Interviewer: The target is an HPr domain-containing protein from Paenibacillaceae: MSGIGTKEIIDINRTASGFESSIVLHAGGRCIDVKSILGLTVTLVRDECYTLEIHGPDEVDAAVALLDAFAAAGLRVRMK

The starting nanobody, numbered sequentially, is: EVQLVESGGGLVQAGESLRLSCAASGSKYELKEMGWYRQPPGKQREGVAAIMDDGNIVYAESVKGRFAISKANAKNTVYLQMNSLRPEDTAVYYCKVTTTIGDYWGQGTQVTVSS

Structure prediction before any mutation:
Amino acid sequence: MSGIGTKEIIDINRTASGFESSIVLHAGGRCIDVKSILGLTVTLVRDECYTLEIHGPDEVDAAVALLDAFAAAGLRVRMK
Amino acid sequence: EVQLVESGGGLVQAGESLRLSCAASGSKYELKEMGWYRQPPGKQREGVAAIMDDGNIVYAESVKGRFAISKANAKNTVYLQMNSLRPEDTAVYYCKVTTTIGDYWGQGTQVTVSS
């Protein structure tokens, strides 16, 4: 399990899964599909700022929701 | 009750610029997110840009590099600078403001870009 809580990972994944847009988190050199719960089991650290990439028909709504969800989990995230 | 006053819409030729403004008044609650949406003729309303209370900015891919969102917190005002306008940008543009108790929408301002 990651260093952030299981509830936060599930909440982020559920939020992402409600949108049609693709939602990718860039963590160092890796790309994590935020709609994949398996991909989100990667340990994320609070001291690092990650990059969120979102494309699709509901991309603005998805980005706002995901920025909020990551912030609620205590993670620093910015848009690509 | 929050009131949103939109301005800056109009008719322009392709390649020209417009600046939209939206002033929020009457809110006793902190503004969390401010943004712009648009509804092109015959299509569903779509997001254009948003600015979060932490300073994060979001753009639709179709407007990146052409549009710029900004805000003046002291005036509770959000702006949308629209450069290099295209006929496809023709739409009614709506201001949206999120407070701690809910979302508020402007009445919309028409932007028409002729070729």
């Amino acid at each position: 399990m990651s260093g952030i809580g299981t509830k936060e990972i599930i909440d982020i994944n559920r939020t992402a899964s409600g949108f049609e847009s693709s939602i990718v988190l860039h963590a160092g050199g890796r790309c994590i599909d935020v709609k994949s719960i398996l991909g989100l089991t990667v340990t994320l650290v609070r001291d690092e700022c990650y990059t969120l990439e979102i494309h699709g028909p509901d991309e603005v709504d998805a980005a706002v929701a995901l920025l909020d969800a990551f912030a609620a989990a205590g993670l620093r995230v910015r848009m690509k | 009750e929050v009131q949103l006053v939109e301005s800056g819409g109009g008719l322009v030729q392709a390649g020209e610029s417009l600046r939209l403004s939206c002033a929020a008044s009457g809110s006793k609650y902190e503004l969390k997110e401010m943004g712009w949406y648009r509804q092109p003729p015959g299509k569903q309303r779509e997001g254009v840009a948003a600015i979060m209370d932490d300073g994060n900015i979001v753009y639709a891919e179709s407007v990146k590099g052409r549009f710029a969102i900004s805000k003046a917190n002291a005036k509770n005002t959000v702006y949308l600078q629209m450069n290099s306008l295209r006929p496809e940008d023709t739409a009614v543009y709506y201001c949206k403001v999120t407070t701690t108790i809910g979302d508020y929408w402007g009445q919309g301002t028409q932007v028409t870009v002729s070729s």

Designer: All structures and outcomes here are computed predictions, untested by experiment.

Interviewer: Would M52Y, in CDR2, make the binder better?

Designer: Probably not; it looks far worse. The binder's M52 rests against V64 and L67 on a target helix. Tyrosine keeps L67 and hydrogen-bonds to D68, while the binder's N56 picks up target R78 and M79, but V64 is lost. That hydrophobic contact may matter more than the gains.

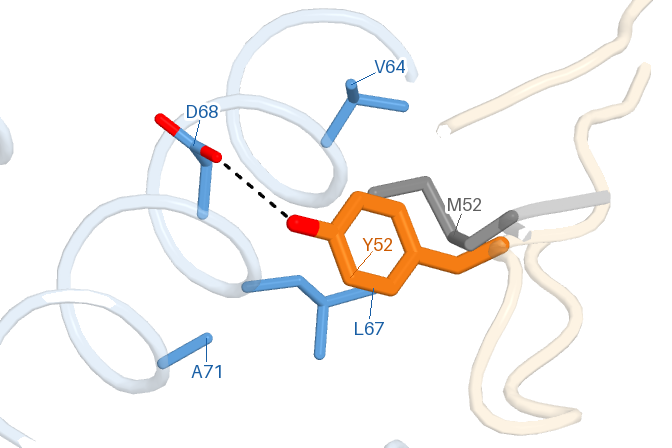
M52Y near target V64, L67, D68 and A71, with the old side chain gray, the new one orange and target residues blue. Throughout, dashed lines are the polar contacts of just the one model drawn; the text counts only contacts that most of the models share.

Interviewer: How do you rate V58H, also in CDR2, for affinity?

Designer: Strongly negative, most likely. Valine nestles against target V60 and A63. With histidine, no reliable binding pose emerges, perhaps because a larger, polar ring fits that nonpolar spot badly.

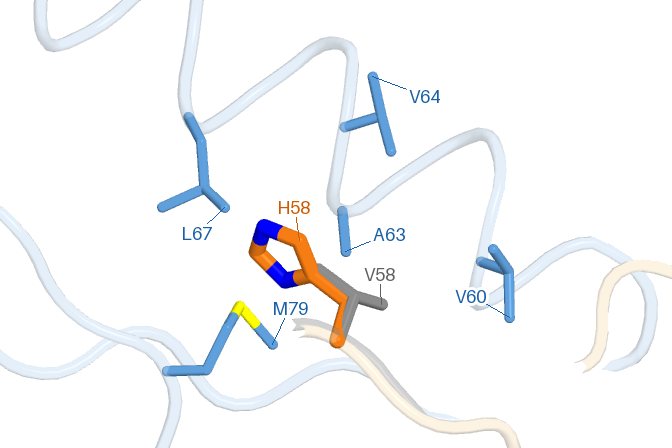
V58H, overlaid on the earlier pose, near target V60, A63 and V64.

Interviewer: What do M52I, I57L, V58T and Y59Q together do to binding strength?

Designer: Predicted strength falls sharply, and the placement becomes uncertain. This mutant alters the hydrophobic contacts of M52 and V58, plus I57, which grazes target M79, and Y59, which grazes target E59 and V60. No single mutation can be blamed.

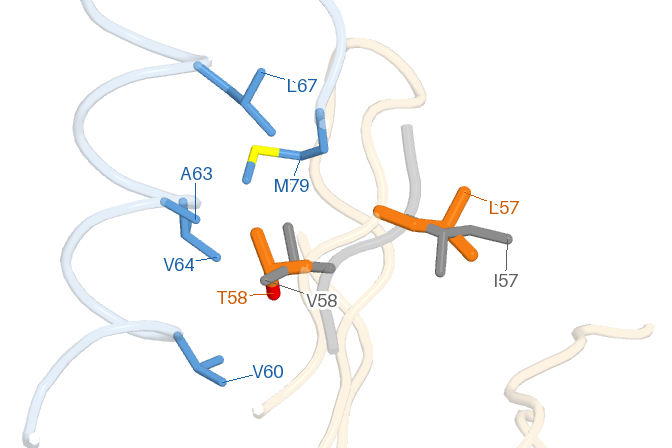
I57L and V58T, overlaid on the earlier pose, near target V60, A63 and M79.

Interviewer: Would a mutant with E33F, A50S, N56Y and Y59F bind less well than the current lead?

Designer: Yes, far less well, by prediction. In the lead, E33 in CDR1 skims target V64, A50 in CDR2 skims V60 and V64, and N56 touches L67 and hydrogen-bonds to the V77 backbone. The mutant has no dependable pose, so the cause stays open.

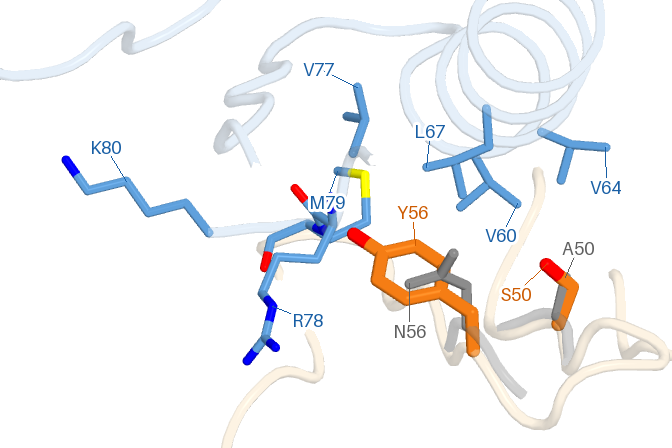
N56Y and A50S, overlaid on the earlier pose, near target V60, V64, L67 and V77.

Interviewer: Does A50G leave affinity intact?

Designer: No, predicted affinity drops steeply, with no trustworthy pose. Alanine's slight contact with target V60 and V64 hardly explains that. Its methyl may fill a small gap, or glycine may loosen the binder's backbone.

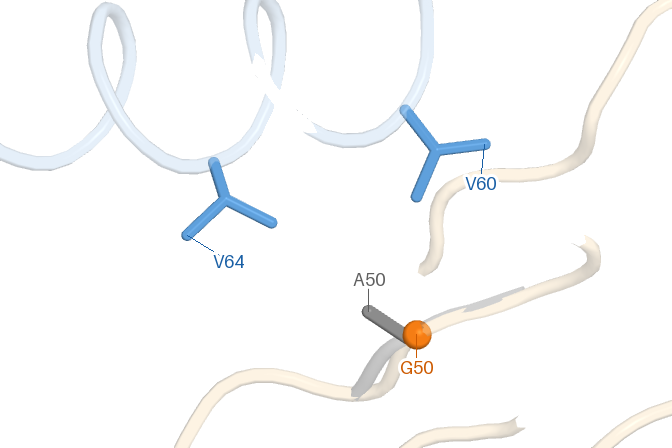
A50G beside target V60 and V64.

Interviewer: Would N56P, I57N, V58I and Y59F improve the binder?

Designer: Probably not; it looks much worse, and the docking is unresolved. Proline cannot reproduce asparagine's side-chain hydrogen bonding, and isoleucine adds bulk against target V60 and A63. Either could hurt, as could the other mutations.

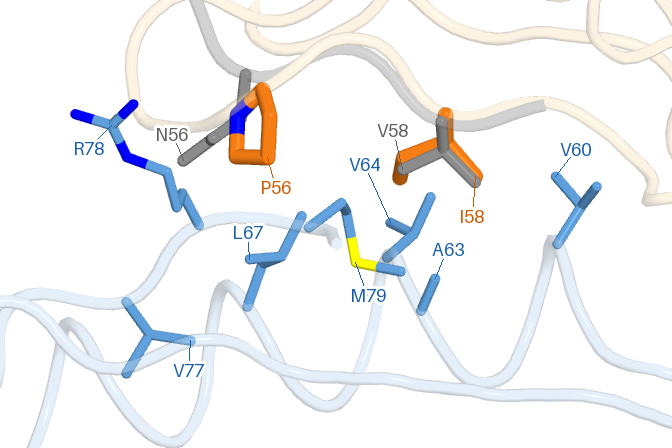
V58I and N56P, overlaid on the earlier pose, near target V60, A63, L67 and V77.

Interviewer: Rate N56W, I57S, V58P and Y59R together for affinity.

Designer: Very negative, most likely. The stretch that meets target V60, A63 and L67 is rewritten, and no convincing complex forms. Proline might distort the backbone, but its effect isn't isolated.

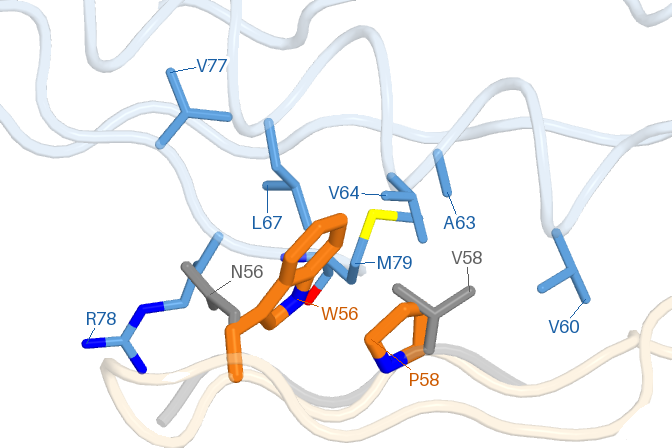
N56W and V58P, overlaid on the earlier pose, near target V60, A63 and L67.

Interviewer: How does V58Y affect binding strength?

Designer: Computed strength decreases greatly, and the binder finds no settled position. As with histidine, I suspect the ring needs more room than target V60 and A63 leave.

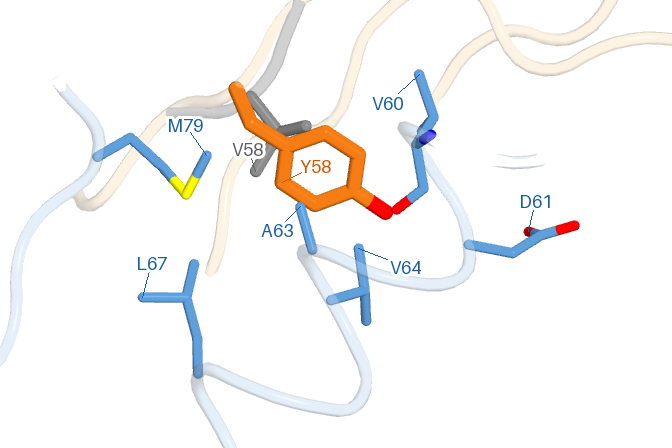
V58Y, overlaid on the earlier pose, near target V60, D61 and A63.

Interviewer: Would M52F bind less well than the current lead?

Designer: No, it is predicted to bind about as well, so the lead stays. Unlike tyrosine, phenylalanine keeps both target V64 and L67, suggesting that a ring is acceptable and the hydroxyl is the trouble. The binder's K32 also gains a salt bridge to D68, and N56 reaches R78 and the M79 backbone, without net benefit.

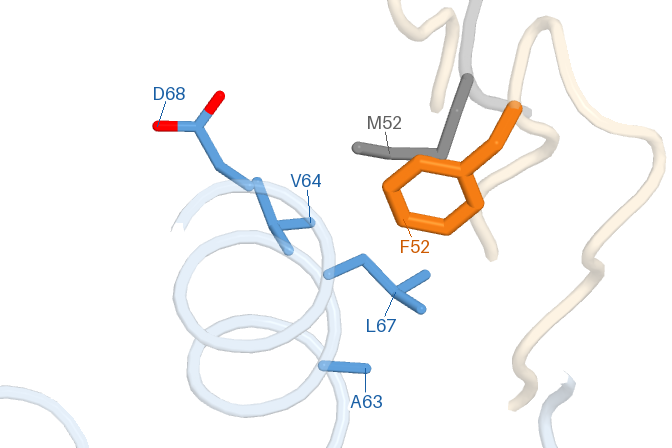
M52F beside target A63, V64, L67 and D68.

Interviewer: Is affinity preserved with V58S?

Designer: No, expected affinity plunges, and the pose is unreliable. Serine is small, so crowding cannot be the whole story here. Target V60 and A63 seem to need valine's nonpolar surface too.

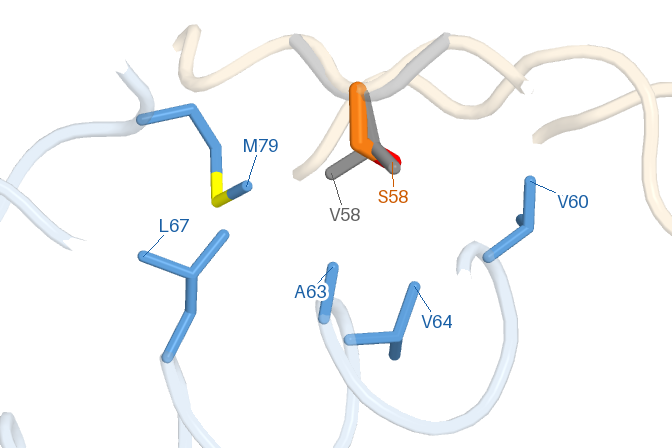
V58S, overlaid on the earlier pose, near target V60, A63 and V64.

Interviewer: Would Y59A make the binder better?

Designer: Probably not; it looks unchanged and isn't kept. Tyrosine only brushes target E59 and V60, and alanine still brushes V60, so the ring appears dispensable.

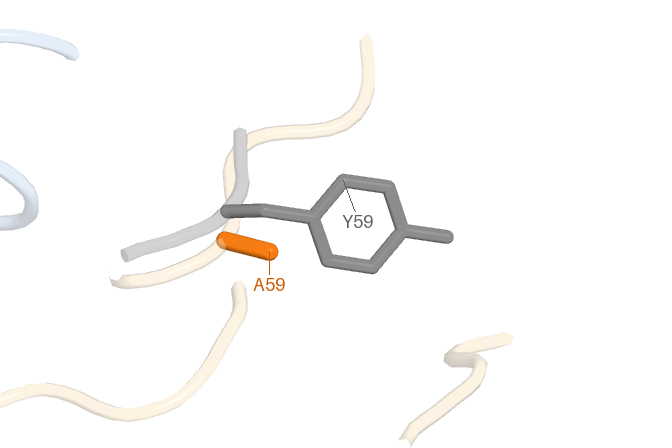
Y59A, with no target residue close enough to be drawn.

Interviewer: Is E33I positive, negative or null for affinity?

Designer: Positive, most likely, and this mutant becomes the current lead. Glutamate only skims target V64, whereas isoleucine sits firmly against it. Replacing a charge with a hydrocarbon plausibly suits that hydrophobic neighbor.

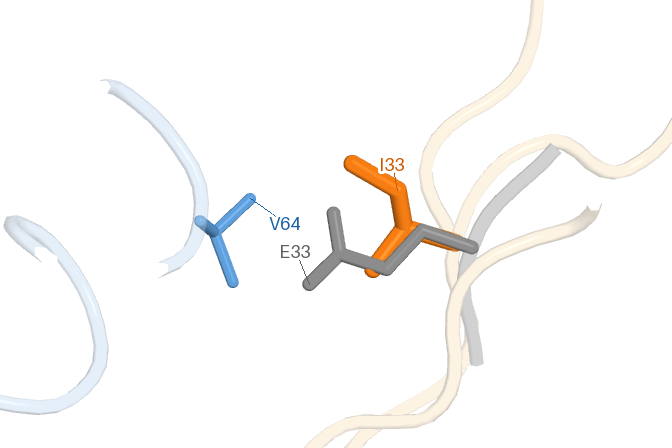
E33I beside target V64.

Interviewer: What is the impact of E30P, in CDR1, on binding strength?

Designer: Predicted strength is essentially unaffected. Neither residue makes lasting contact with the target, and the loop seems to tolerate proline. The lead still carries only E33I.

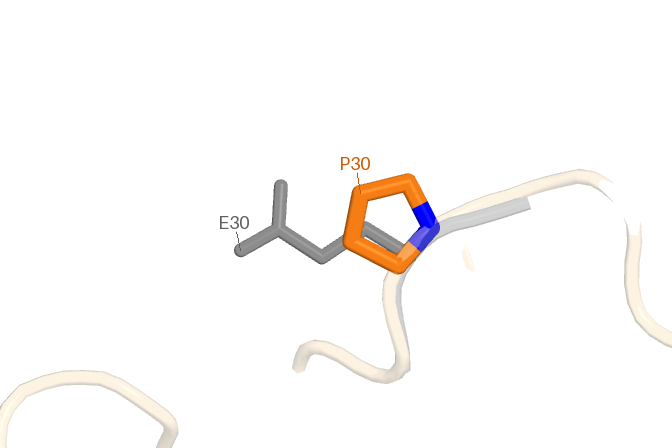
E30P, with no target residue near enough to be shown.

Interviewer: Would V58Q bind less well than the current lead?

Designer: Yes, much less well in the prediction, with no secure pose. Glutamine is longer than valine and ends in a polar amide, probably a poor partner for target V60 and A63.

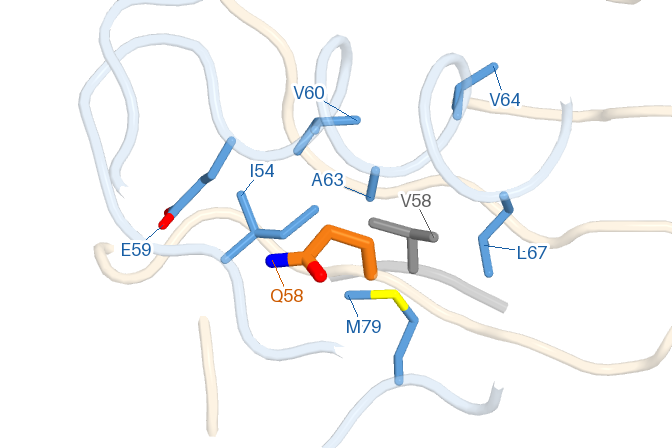
V58Q among target residues including E59, V60, A63 and V64.

Interviewer: Does affinity hold with A50D?

Designer: No, modelled affinity falls heavily, and the placement is doubtful. Aspartate would bring bulk and charge next to target V60 and V64. Since glycine also fares badly, this position may need just alanine's size and character.

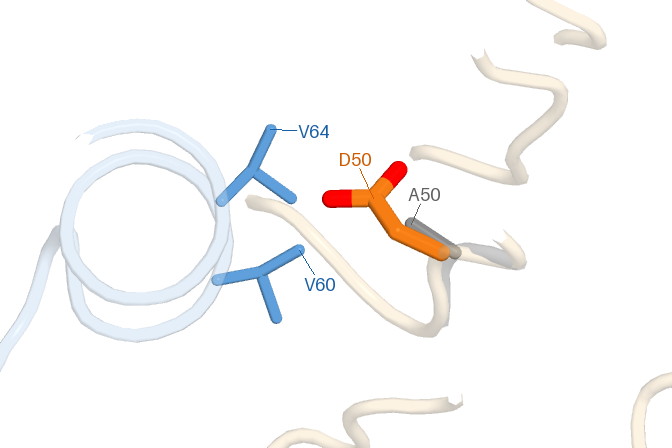
A50D, overlaid on the earlier pose, beside target V60 and V64.

Interviewer: Would N56Y by itself improve the binder?

Designer: Probably not; it looks worse. In the current lead, N56 touches target L67. Tyrosine keeps that, adds R78 and M79, and hydrogen-bonds to the M79 backbone, but the binder's I33 loses its hold on V64. The ring may shift the binder off the helix.

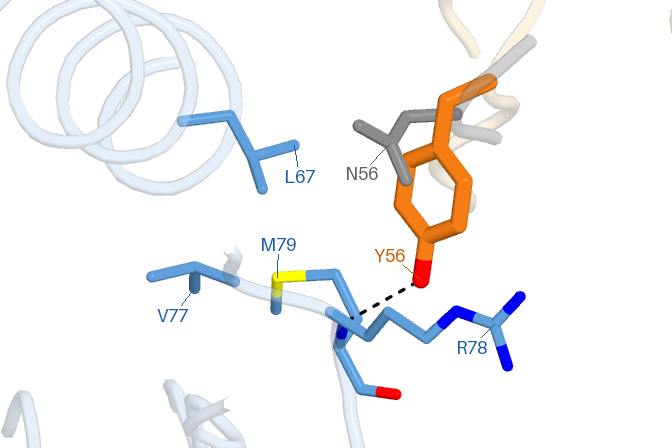
N56Y beside target L67, V77, R78 and M79.

Interviewer: How do M52L, N56L, V58M and Y59M rate for affinity?

Designer: Heavily negative, most likely, with no credible pose. All the replacements are hydrophobic, like target V60, A63, V64 and L67, so shape presumably matters too. V58M is a suspect, given the other results there, but it isn't isolated.

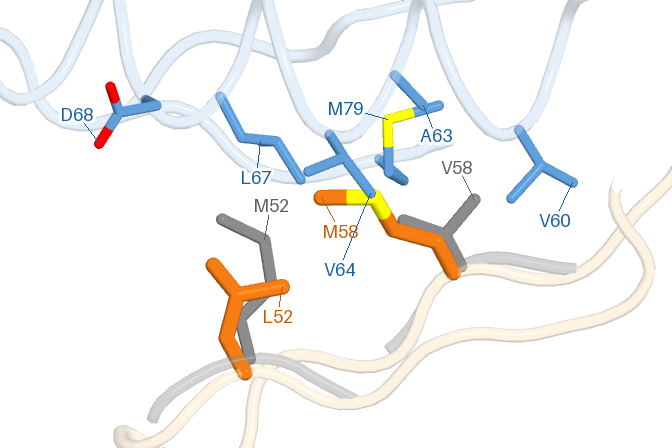
V58M and M52L, overlaid on the earlier pose, near target V60, A63, V64 and L67.

Interviewer: What happens to binding strength with E30P, K32R, D53S and N56E?

Designer: Predicted strength increases, and all of them enter the current lead. In CDR1, K32 has no stable target contact, while R32 forms a salt bridge with D68. In CDR2, E56 keeps target L67, lies against R78, whose charge it may complement, and hydrogen-bonds to the M79 backbone. Positions 30 and 53 make no steady contact before or after. R32 and E56 are plausible contributors, but neither is tried alone.

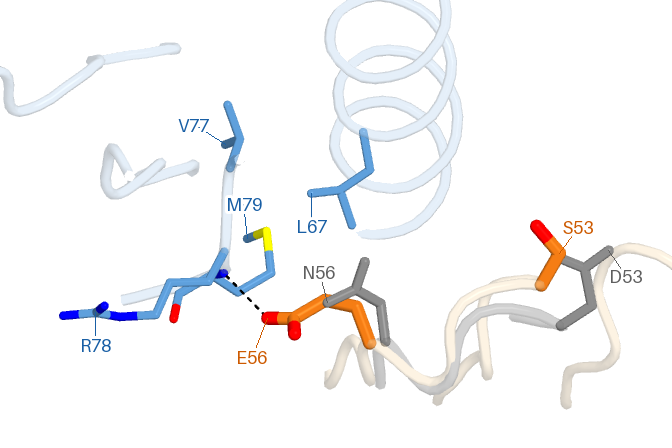
N56E and D53S, with target L67, V77, R78 and M79.

Interviewer: Would V58W bind less well than the current lead?

Designer: Yes, it is expected to bind far less well, and no clear pose emerges. Tryptophan is hydrophobic, but probably much too large for valine's place against target V60 and A63.

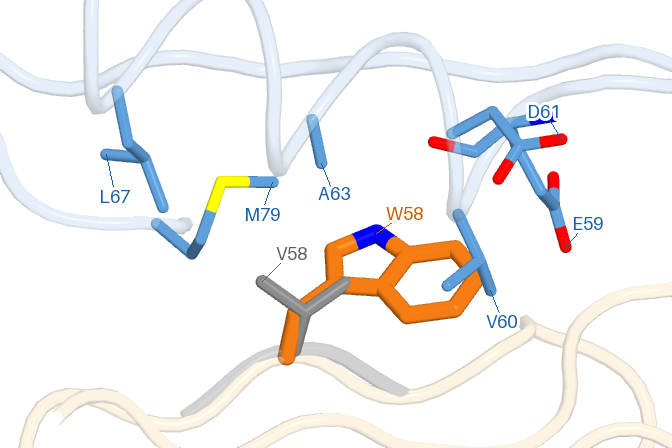
V58W, overlaid on the earlier pose, near target V60, D61 and A63.

Interviewer: Which design is best overall?

Designer: The one carrying E30P, K32R, E33I, D53S and N56E, predicted to be far better than the start, with a confidently modelled interface: EVQLVESGGGLVQAGESLRLSCAASGSKYPLRIMGWYRQPPGKQREGVAAIMSDGEIVYAESVKGRFAISKANAKNTVYLQMNSLRPEDTAVYYCKVTTTIGDYWGQGTQVTVSS

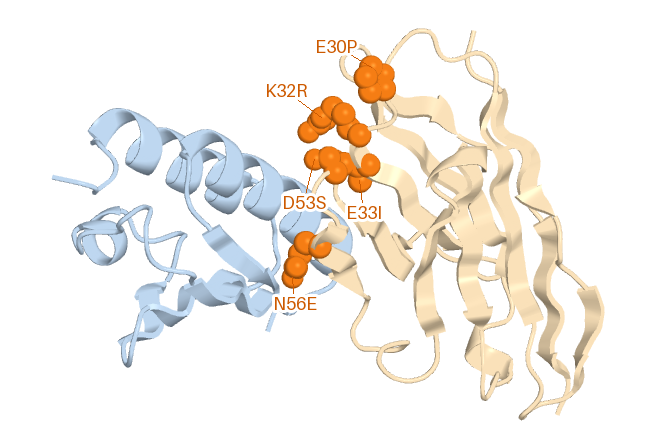
The final complex, with the target pale blue, the binder pale orange and the changed side chains as orange spheres.

Interviewer: What does this target want from a binder?

Designer: The predictions favor close-fitting nonpolar side chains along its helix: the binder's V58 against target V60 and A63, I33 against V64, and methionine or phenylalanine at 52 against V64 and L67, with alanine kept at 50.

Around that core, the favored design places polar partners. Its R32 pairs with target D68, and E56 meets L67, R78 and the M79 backbone. From the framework, Y37 hydrogen-bonds to target D61, E61 uses its backbone to bond with target E59, and K64 bonds to the target's K80 backbone, though these framework positions are never varied.

Binder positions 30 and 59 look tolerant. The predictions argue against replacing V58, against glycine or aspartate at 50, and against tyrosine at 52 or 56, where new contacts come at the cost of contact with target V64.